Reshaping a nanobody against a bacterial SRPBCC family protein

The nanobody covers a largely hydrophobic surface of its target, a bacterial SRPBCC family protein, where strands, loops and a helical stretch meet. Every structure and binding change described here comes from a computer model, and none is measured. Residues are numbered sequentially along each chain, without an antibody numbering scheme.

Target sequence: MATIRSHARVHRNADDVWKVIGDPTRIVQWFPGVTAVTVEDNIRTLTLAAGLPVFEEIVTLDNRMRRFQYRITGPLPVKYHLGTMDVIEDGEPGCLLMYSTEISPDPMAFVLDGVISEGIENLARMLNDHTEDER

Starting nanobody: QVQLVESGGGLVQAGGSLRLSCAASGSLSSVFAIGWYRQAPGKQRDFLAVIYSGGHTYYADSVKGRFTISRDNAKNTAYLQMNSLKVEDTAVYYCAAIDRGYATYAYWGQGTQVTVSS

Computed backbone of the complex, before any changes:
């Protein structure tokens, strides 16, 4: 079992940030390698580069806590996976994005580590830049 | 950087079998996954099958039960065994090596033509 965690600060109020993070379909805009996404009920299906599918179950989508959790169910060779994103208020205007992943077997952590870090950086950049220039 | 060459395509009657090979210039044991894809004229490239570095496989519904992906690391080659071929299986078939970087990019072969006649 391995844990991966990254964080970023965003200079926007938490509700505006949550409009992006709390929408499961918006992952295509910020997570590296995702080229398409569909959501049906609590199942999110990603298409990666080269057309590989990833099936996910939405475990938590809590607008009050601003927490989104999902689990990879396949076909990636994970034994256990839980991804967690939190938006935490931190000043006005400001919030902290936390992105953590619990994963096994341990080699799968090496597969995901770089893309999770890049993903949170892309997301923070998108949210910070978007709020300053809507036009 | 991995270079891939597909072979084993050709003309086959419906109900027949073909085995495609994907020979690599770099080590296939070091990539995250190896996939097979196909593209019919005027259509987008379709995913068919993937084999991950640990040996786990996954198949698209359209080929499940008819196609088998495998690899031989000693020969640095991946295979697609295609059985019970149908006319709608006619396409150019591609293999791809998917890098360790969570499949953010792939190396593609040039393709091999498979034509299934009725």
């Amino acid at each position: 079992m391995a844990t991966i965690r990254s964080h970023a600060r965003v200079h926007r109020n938490a509700d505006d940030v949550w409009k992006v993070i709390g929408d499961p379909t918006r992952i295509v805009q910020w997570f590296p390698g995702v080229t398409a996404v569909t959501v049906e009920d609590n199942i999110r299906t990603l298409t990666l580069a080269a057309g590989l599918p990833v099936f996910e179950e939405i475990v938590t989508l809590d607008n009050r806590m601003r927490r989104f959790q999902y689990r990879i169910t396949g076909p990636l060779p994970v034994k256990y996976h839980l991804g967690t994103m939190d938006v935490i208020e931190d000043g006005e205007p400001g919030c902290l994005l936390m992105y953590s992943t619990e994963i096994s077997p341990d080699p799968m952590a090496f597969v995901l580590d770089g893309v999770i870090s890049e993903g949170i950086e892309n997301l923070a950049r998108m949210l910070n830049d978007h709020t300053e220039d809507e036009r | 950087q991995v270079q891939l060459v597909e072979s084993g395509g050709g003309l086959v009657q419906a109900g027949g079998s073909l085995r495609l090979s994907c020979a690599a210039s770099g080590s296939l044991s070091s990539v995250f996954a190896i996939g097979w894809y196909r593209q019919a004229p005027g259509k987008q490239r379709d995913f068919l099958a993937v084999i991950y570095s640990g040996g786990h496989t996954y198949y698209a519904d359209s080929v499940k039960g008819r196609f088998t992906i495998s690899r031989d690391n000693a020969k640095n080659t991946a295979y697609l065994q295609m059985n019970s071929l149908k006319v709608e299986d006619t396409a150019v078939y591609y293999c791809a090596a998917i890098d360790r970087g969570y499949a953010t990019y792939a190396y593609w072969g040039q393709g091999t033509q498979v034509t299934v006649s009725s």

At the start, the binder's framework residues Y37, F47 and W108 lie against target residues A50 to P53, with Y37 hydrogen bonding to the A50 backbone. In CDR2, Y52, H56 and Y58 cover the target's P75 to P77 loop. F32 of CDR1 and Y102 of CDR3 reach target L76 and the helical stretch. This sequence is the current lead until a design improves on it.

The first design is A33S/H56N, and by the model's reckoning it is a weaker binder than the current lead. Binder position 33, in CDR1, makes no steady contact either way. H56 hydrogen bonds to the backbone of target P75 and rests on P77, whereas the shorter asparagine loses the bond and only grazes P77. That loss is the likelier cause, though the two changes are not separated.

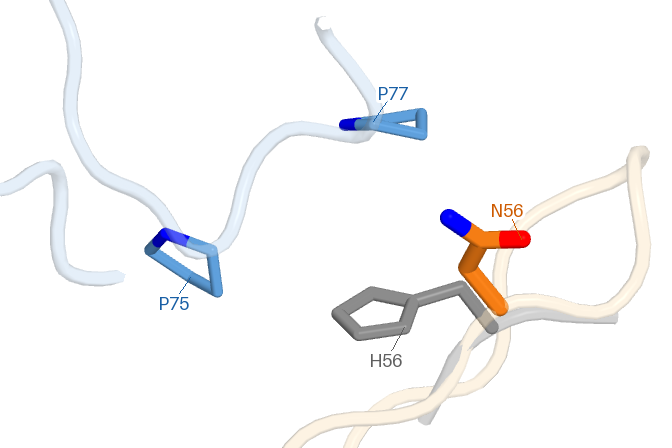
H56N beside target P75 and P77, with the old side chain gray, the new one orange and target residues blue. Throughout, dashed lines are the polar contacts of just the one model drawn; some don't hold up in repeat predictions, and the text doesn't count them.

With F32N/Y58F/A103V, predicted binding gets far worse. In the current lead, F32 contacts target L76 and V111, Y58 contacts F55 and P75, and A103 of CDR3 contacts L48. Polar asparagine seems a poor substitute for a ring among hydrocarbon side chains, but the model cannot place this variant reliably, so no single change can be blamed.

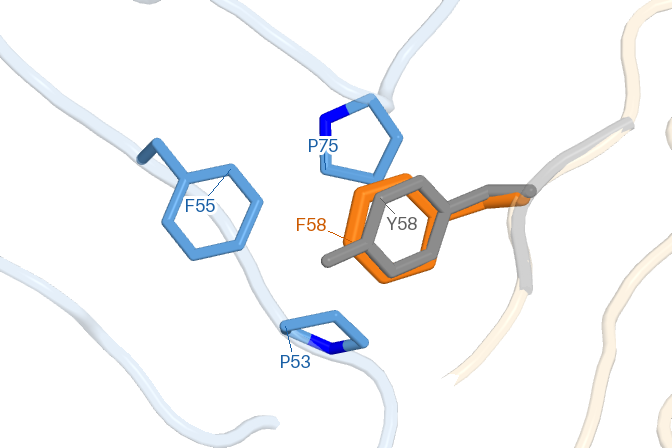
Y58F near target P53, F55 and P75, with the variant laid onto the earlier pose.

Bearing I98V/G101M in CDR3, the binder is predicted to bind more strongly. The smaller V98 keeps target L52 and exchanges A50 for A49. G101 only brushes the helix, while M101 reaches target L76, M108, V111 and L112. A flexible, nonpolar side chain plausibly fills empty space here, although valine may share the credit. Both changes are carried forward.

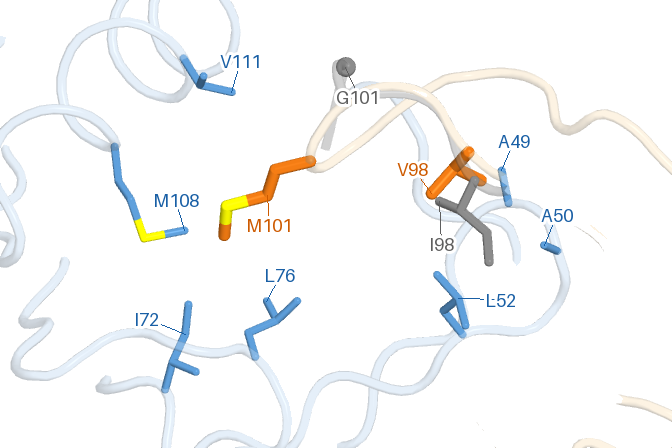
G101M and I98V near target A49, L52, L76, M108 and V111, with the old binder laid onto the new pose.

Put simply, Y52M/H56Y/Y102L makes the binder stick far less tightly in the prediction. It alters two side chains on the target's P75 to P77 loop and removes the Y102 ring from target F31, L48, L112 and V115. No dependable pose emerges, so what the replacements touch is unknown.

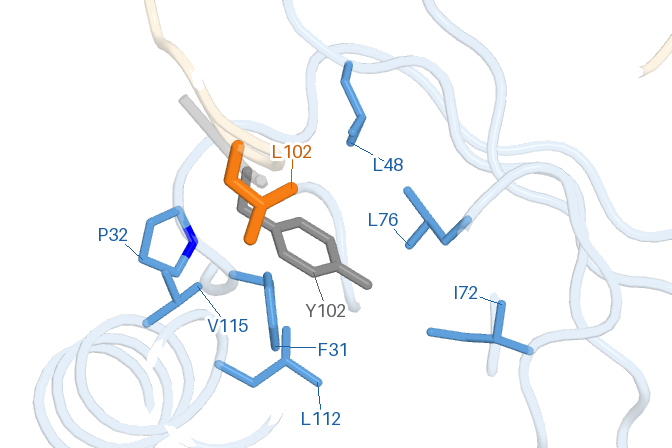
Y102L among target F31, L48, L76, L112 and V115.

The Y52F/Y105W variant is, by the model's reckoning, weaker than the current lead. The binder's F52 covers the same loop residues as tyrosine, and CDR3 position 105 only skims target A49 with either ring. Binder F47 loses target L52, but the contacts at the changed positions do not explain the decline.

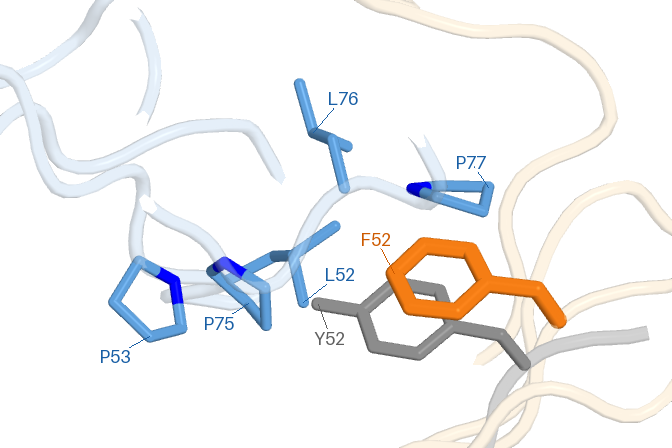
Y52F beside target L52, P53, P75, L76 and P77.

When it comes to M101D/A103L, modelled binding gets worse. Aspartate keeps none of the methionine's hydrophobic contacts, and the neighboring Y102 loses target F31 and L112. L103, like alanine, stays at the margin near target A49. The likely lesson is that a short, charged side chain cannot stand in for methionine on this nonpolar surface.

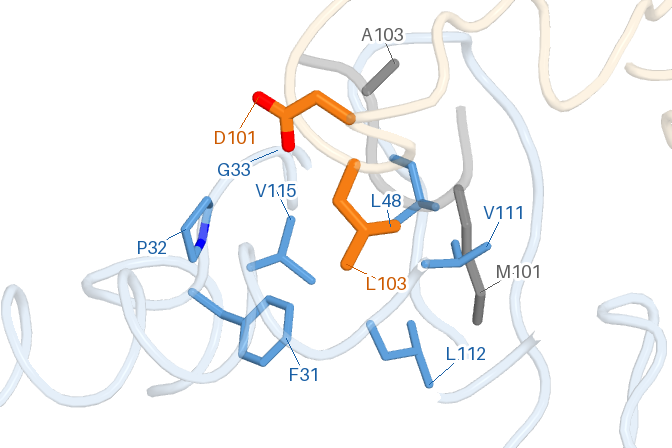
A103L and M101D near target G33, L48, V111, L112 and V115.

Carrying V98I/Y102N/A103L, the binder is expected to bind less strongly. I98 gives up the valine's hold on target A49 and L52, and N102 retains only a glancing contact with V115. L103 finds target V111, but the whole pose shifts, and the new packing apparently fails to repay the losses.

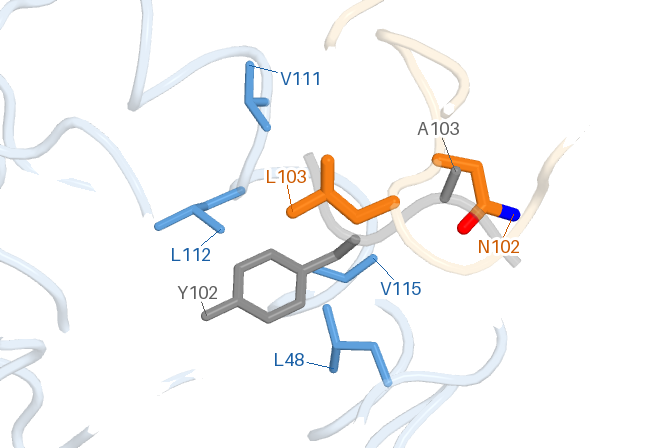
Y102N and A103L near target L48, V111, L112 and V115, with the old binder laid onto the new pose.

Y52R/Y102F/Y105E makes the predicted attachment much looser. Arginine brings a charge to where tyrosine lies on the target's proline and leucine loop, and glutamate adds another near target A49. Either could be costly, as could removing the Y102 hydroxyl, but the pose is too uncertain to tell.

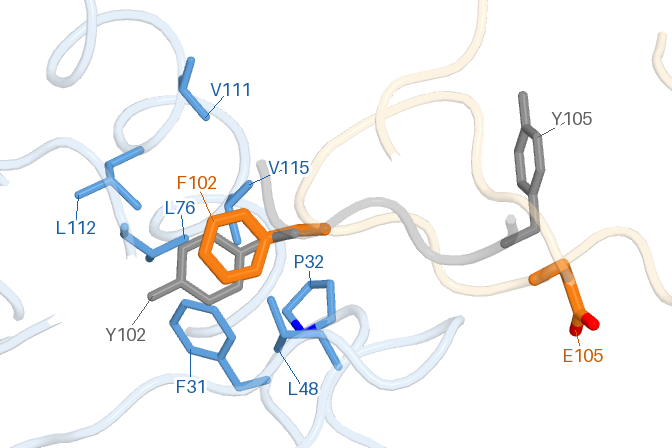
Y102F and Y105E, with target F31, L48, L76, L112 and V115 nearby.

The model rates Y52F/Y102F/A103E a weaker binder than the current lead. Both phenylalanines keep the tyrosines' contacts, and E103 remains peripheral, near target G33 and A49. Binder F47 again loses target L52. The missing hydroxyls or the added charge may matter, but the contacts give no clear answer.

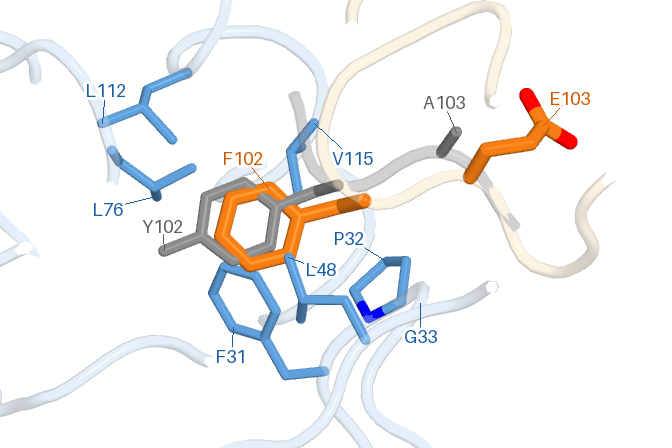
Y102F and A103E near target F31, G33, L48, L112 and V115.

With Y102G alone, computed binding gets better. The ring's packing against target F31, L48, L112 and V115 disappears, and the backbone of G102 instead hydrogen bonds to the backbone of target G33. Binder R100 also gains a salt bridge with target E118. Glycine, small and conformationally free, probably lets CDR3 settle in a way that tyrosine prevents. This design becomes the current lead.

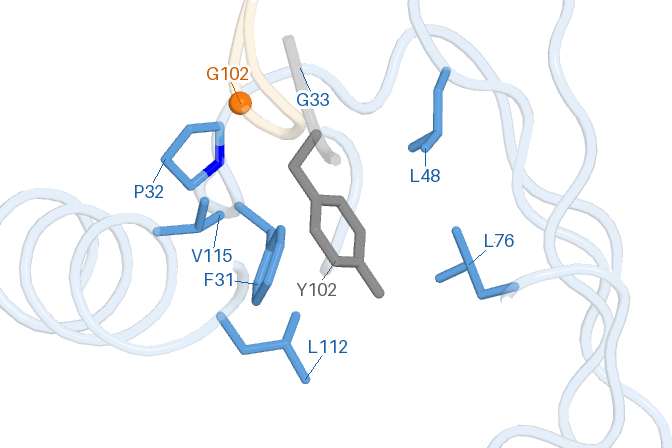
Y102G near target F31, G33, L48, L112 and V115.

Bearing A103I, the binder binds less strongly in the model. Isoleucine packs against target G33, L48 and V115, where alanine hardly touches the surface. However, the backbone bond from G102 to target G33 is lost, as is the contact of V98 with target A49. The added packing seems to be worth less than what it displaces.

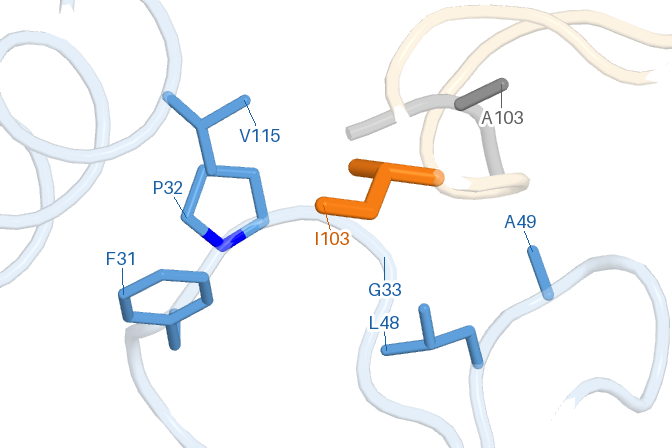
A103I beside target G33, L48, A49 and V115.

R100K leaves the binder predicted to stick about as tightly as before. Lysine keeps the positive charge but loses the salt bridge to target E118, suggesting that this pairing contributes little here. Arginine stays in the current lead.

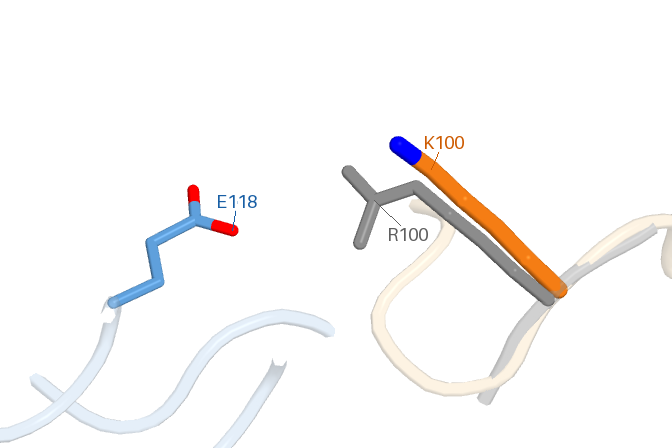
R100K with target E118.

By the model's reckoning, G55D/D99T/A103I is a stronger binder than the current lead. Binder positions 55, in CDR2, and 99, in CDR3, make no steady contact before or after, and I103 now only skims target G33 and A49. The gain appears next door, where binder T104 meets target G33 and T35, although M101 loses target L76. Since A103I alone is unfavorable, its companions may alter how CDR3 sits. All three changes are carried forward.

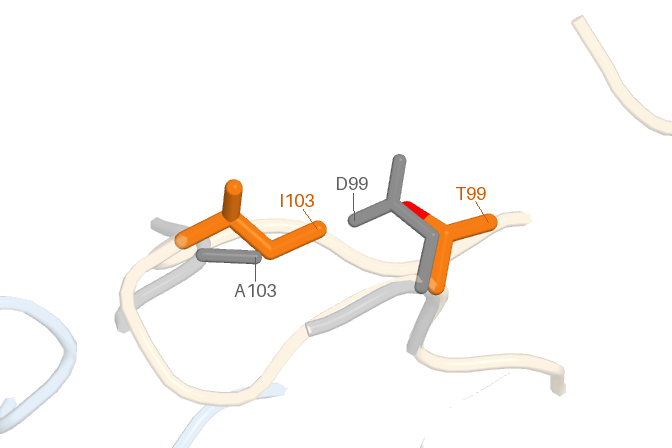
A103I and D99T, with no target residue close enough to be drawn.

When R100K is made in this new background, predicted binding gets far worse. Arginine now only grazes target E118, and lysine has no steady contact, a difference too small to explain the fall. Elsewhere, binder F47, V98 and M101 lose target L52, A49 and V115, respectively. Arginine may therefore help by supporting the arrangement of the loop.

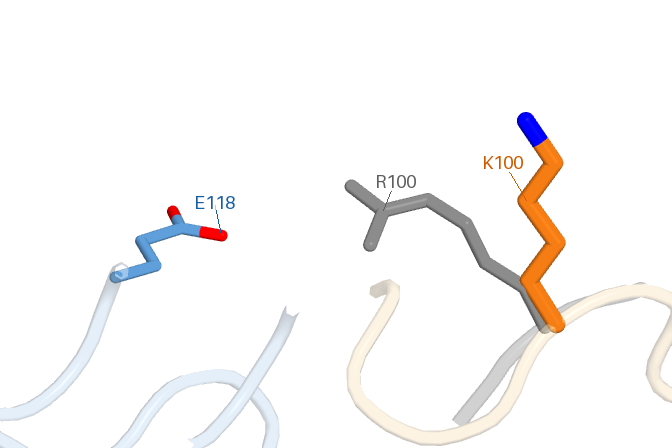
R100K shown with target E118.

With G102T/I103M/Y105F, the binder is expected to bind much less strongly. T102 loses the backbone bond to target G33, M103 moves onto target V111, and F105 remains marginal. Binder V98 and M101 also lose target A49 and L48. A branched residue in place of glycine plausibly distorts CDR3, though the three changes act together.

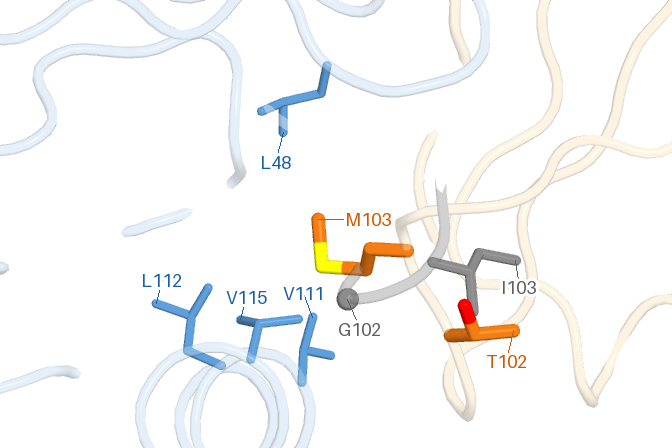
I103M and G102T near target L48, V111, L112 and V115, with the old binder laid onto the new pose.

Put simply, G102D makes the binder stick less tightly in the model. Aspartate forfeits the bond to target G33 and finds no steady contact of its own. I103 moves onto the helix, while M101 loses target L48 and V111. This single change supports the inference that position 102 is best left without a side chain.

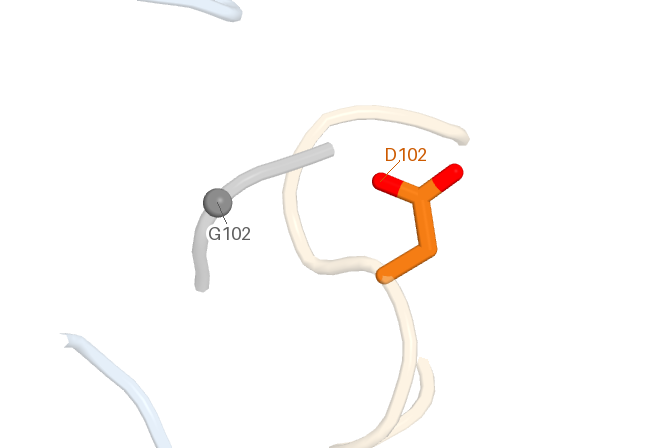
G102D, with the old binder laid onto the new pose and no target residue close enough to be drawn.

The I103Y variant is predicted to be about as good a binder as the current lead. Tyrosine, like isoleucine, only brushes target G33 and A49, so the position apparently has room for a ring in this background but gains nothing from it. Isoleucine is retained.

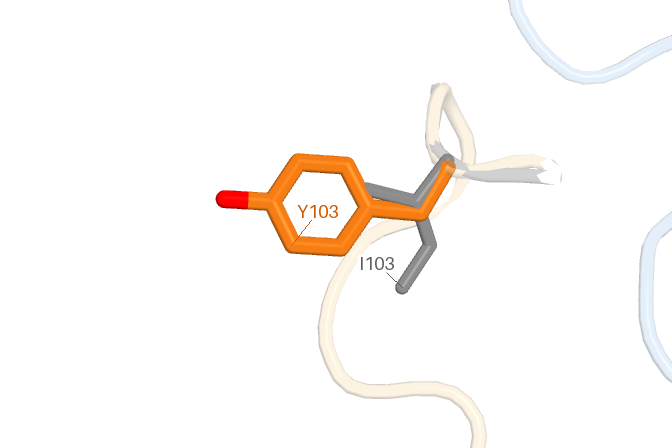
I103Y, with no target residue close enough to be drawn.

When it comes to A33S/H56N in the current lead, modelled binding gets far worse. Binder position 33 just touches target L52 either way. N56 still rests on target P77 but lacks the histidine's bond to the P75 backbone. The pose shifts, and binder F47, V98 and M101 all lose contacts. As in the first design, the missing hydrogen bond is the likeliest cause.

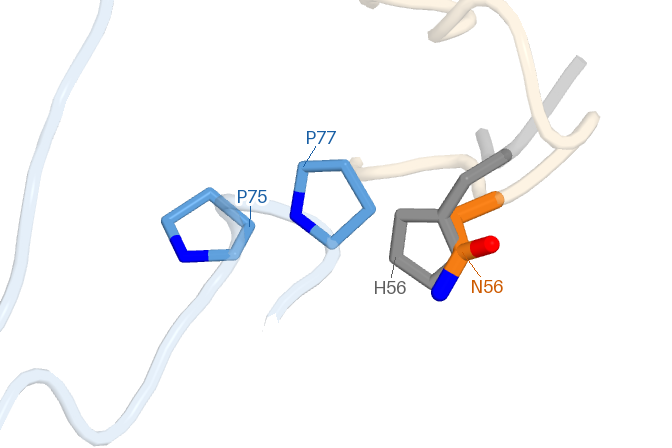
H56N with target P75 and P77.

The best design overall is thus the one formed by G55D/D99T/A103I on top of I98V, G101M and Y102G. It is predicted to bind far better than the starting nanobody, and its interface is modelled with confidence.

Its sequence: QVQLVESGGGLVQAGGSLRLSCAASGSLSSVFAIGWYRQAPGKQRDFLAVIYSGDHTYYADSVKGRFTISRDNAKNTAYLQMNSLKVEDTAVYYCAAVTRMGITYAYWGQGTQVTVSS

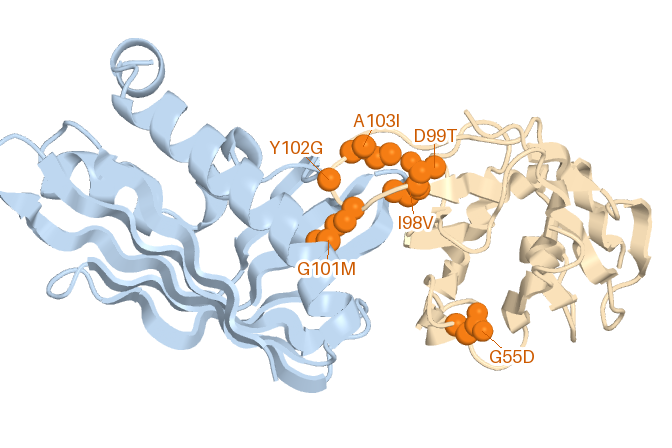
The whole final complex, with the target pale blue, the binder pale orange and side chains that differ from the start as orange spheres.

For this target, the predictions favor hydrophobic packing supported by hydrogen bonds to the target's backbone. Binder M101 supplies a long, nonpolar side chain for target L48, V111, L112 and V115, with the F32 ring alongside on L48, L76 and V111. Glycine at binder position 102 allows the bond to target G33, and the small T104 fits against G33 and T35. The target's A49 to L52 stretch takes compact V98, V50 and A106 together with the framework aromatics F47, W108 and Y37, the last bonding to the A50 backbone. The P75 to P77 loop takes binder Y52, Y58 and H56, whose replacements all fare worse, though only ever in combination with other changes.

The predictions argue against aspartate at binder position 101, against giving up G102, and against replacements for H56 that lose the bond to target P75. Bulk at binder position 103 is tolerated when it stays at the edge, but disfavored when it presses into the surface and displaces its neighbors. R100 is best kept, since a lysine that looks harmless in one background is predicted to be very costly in another.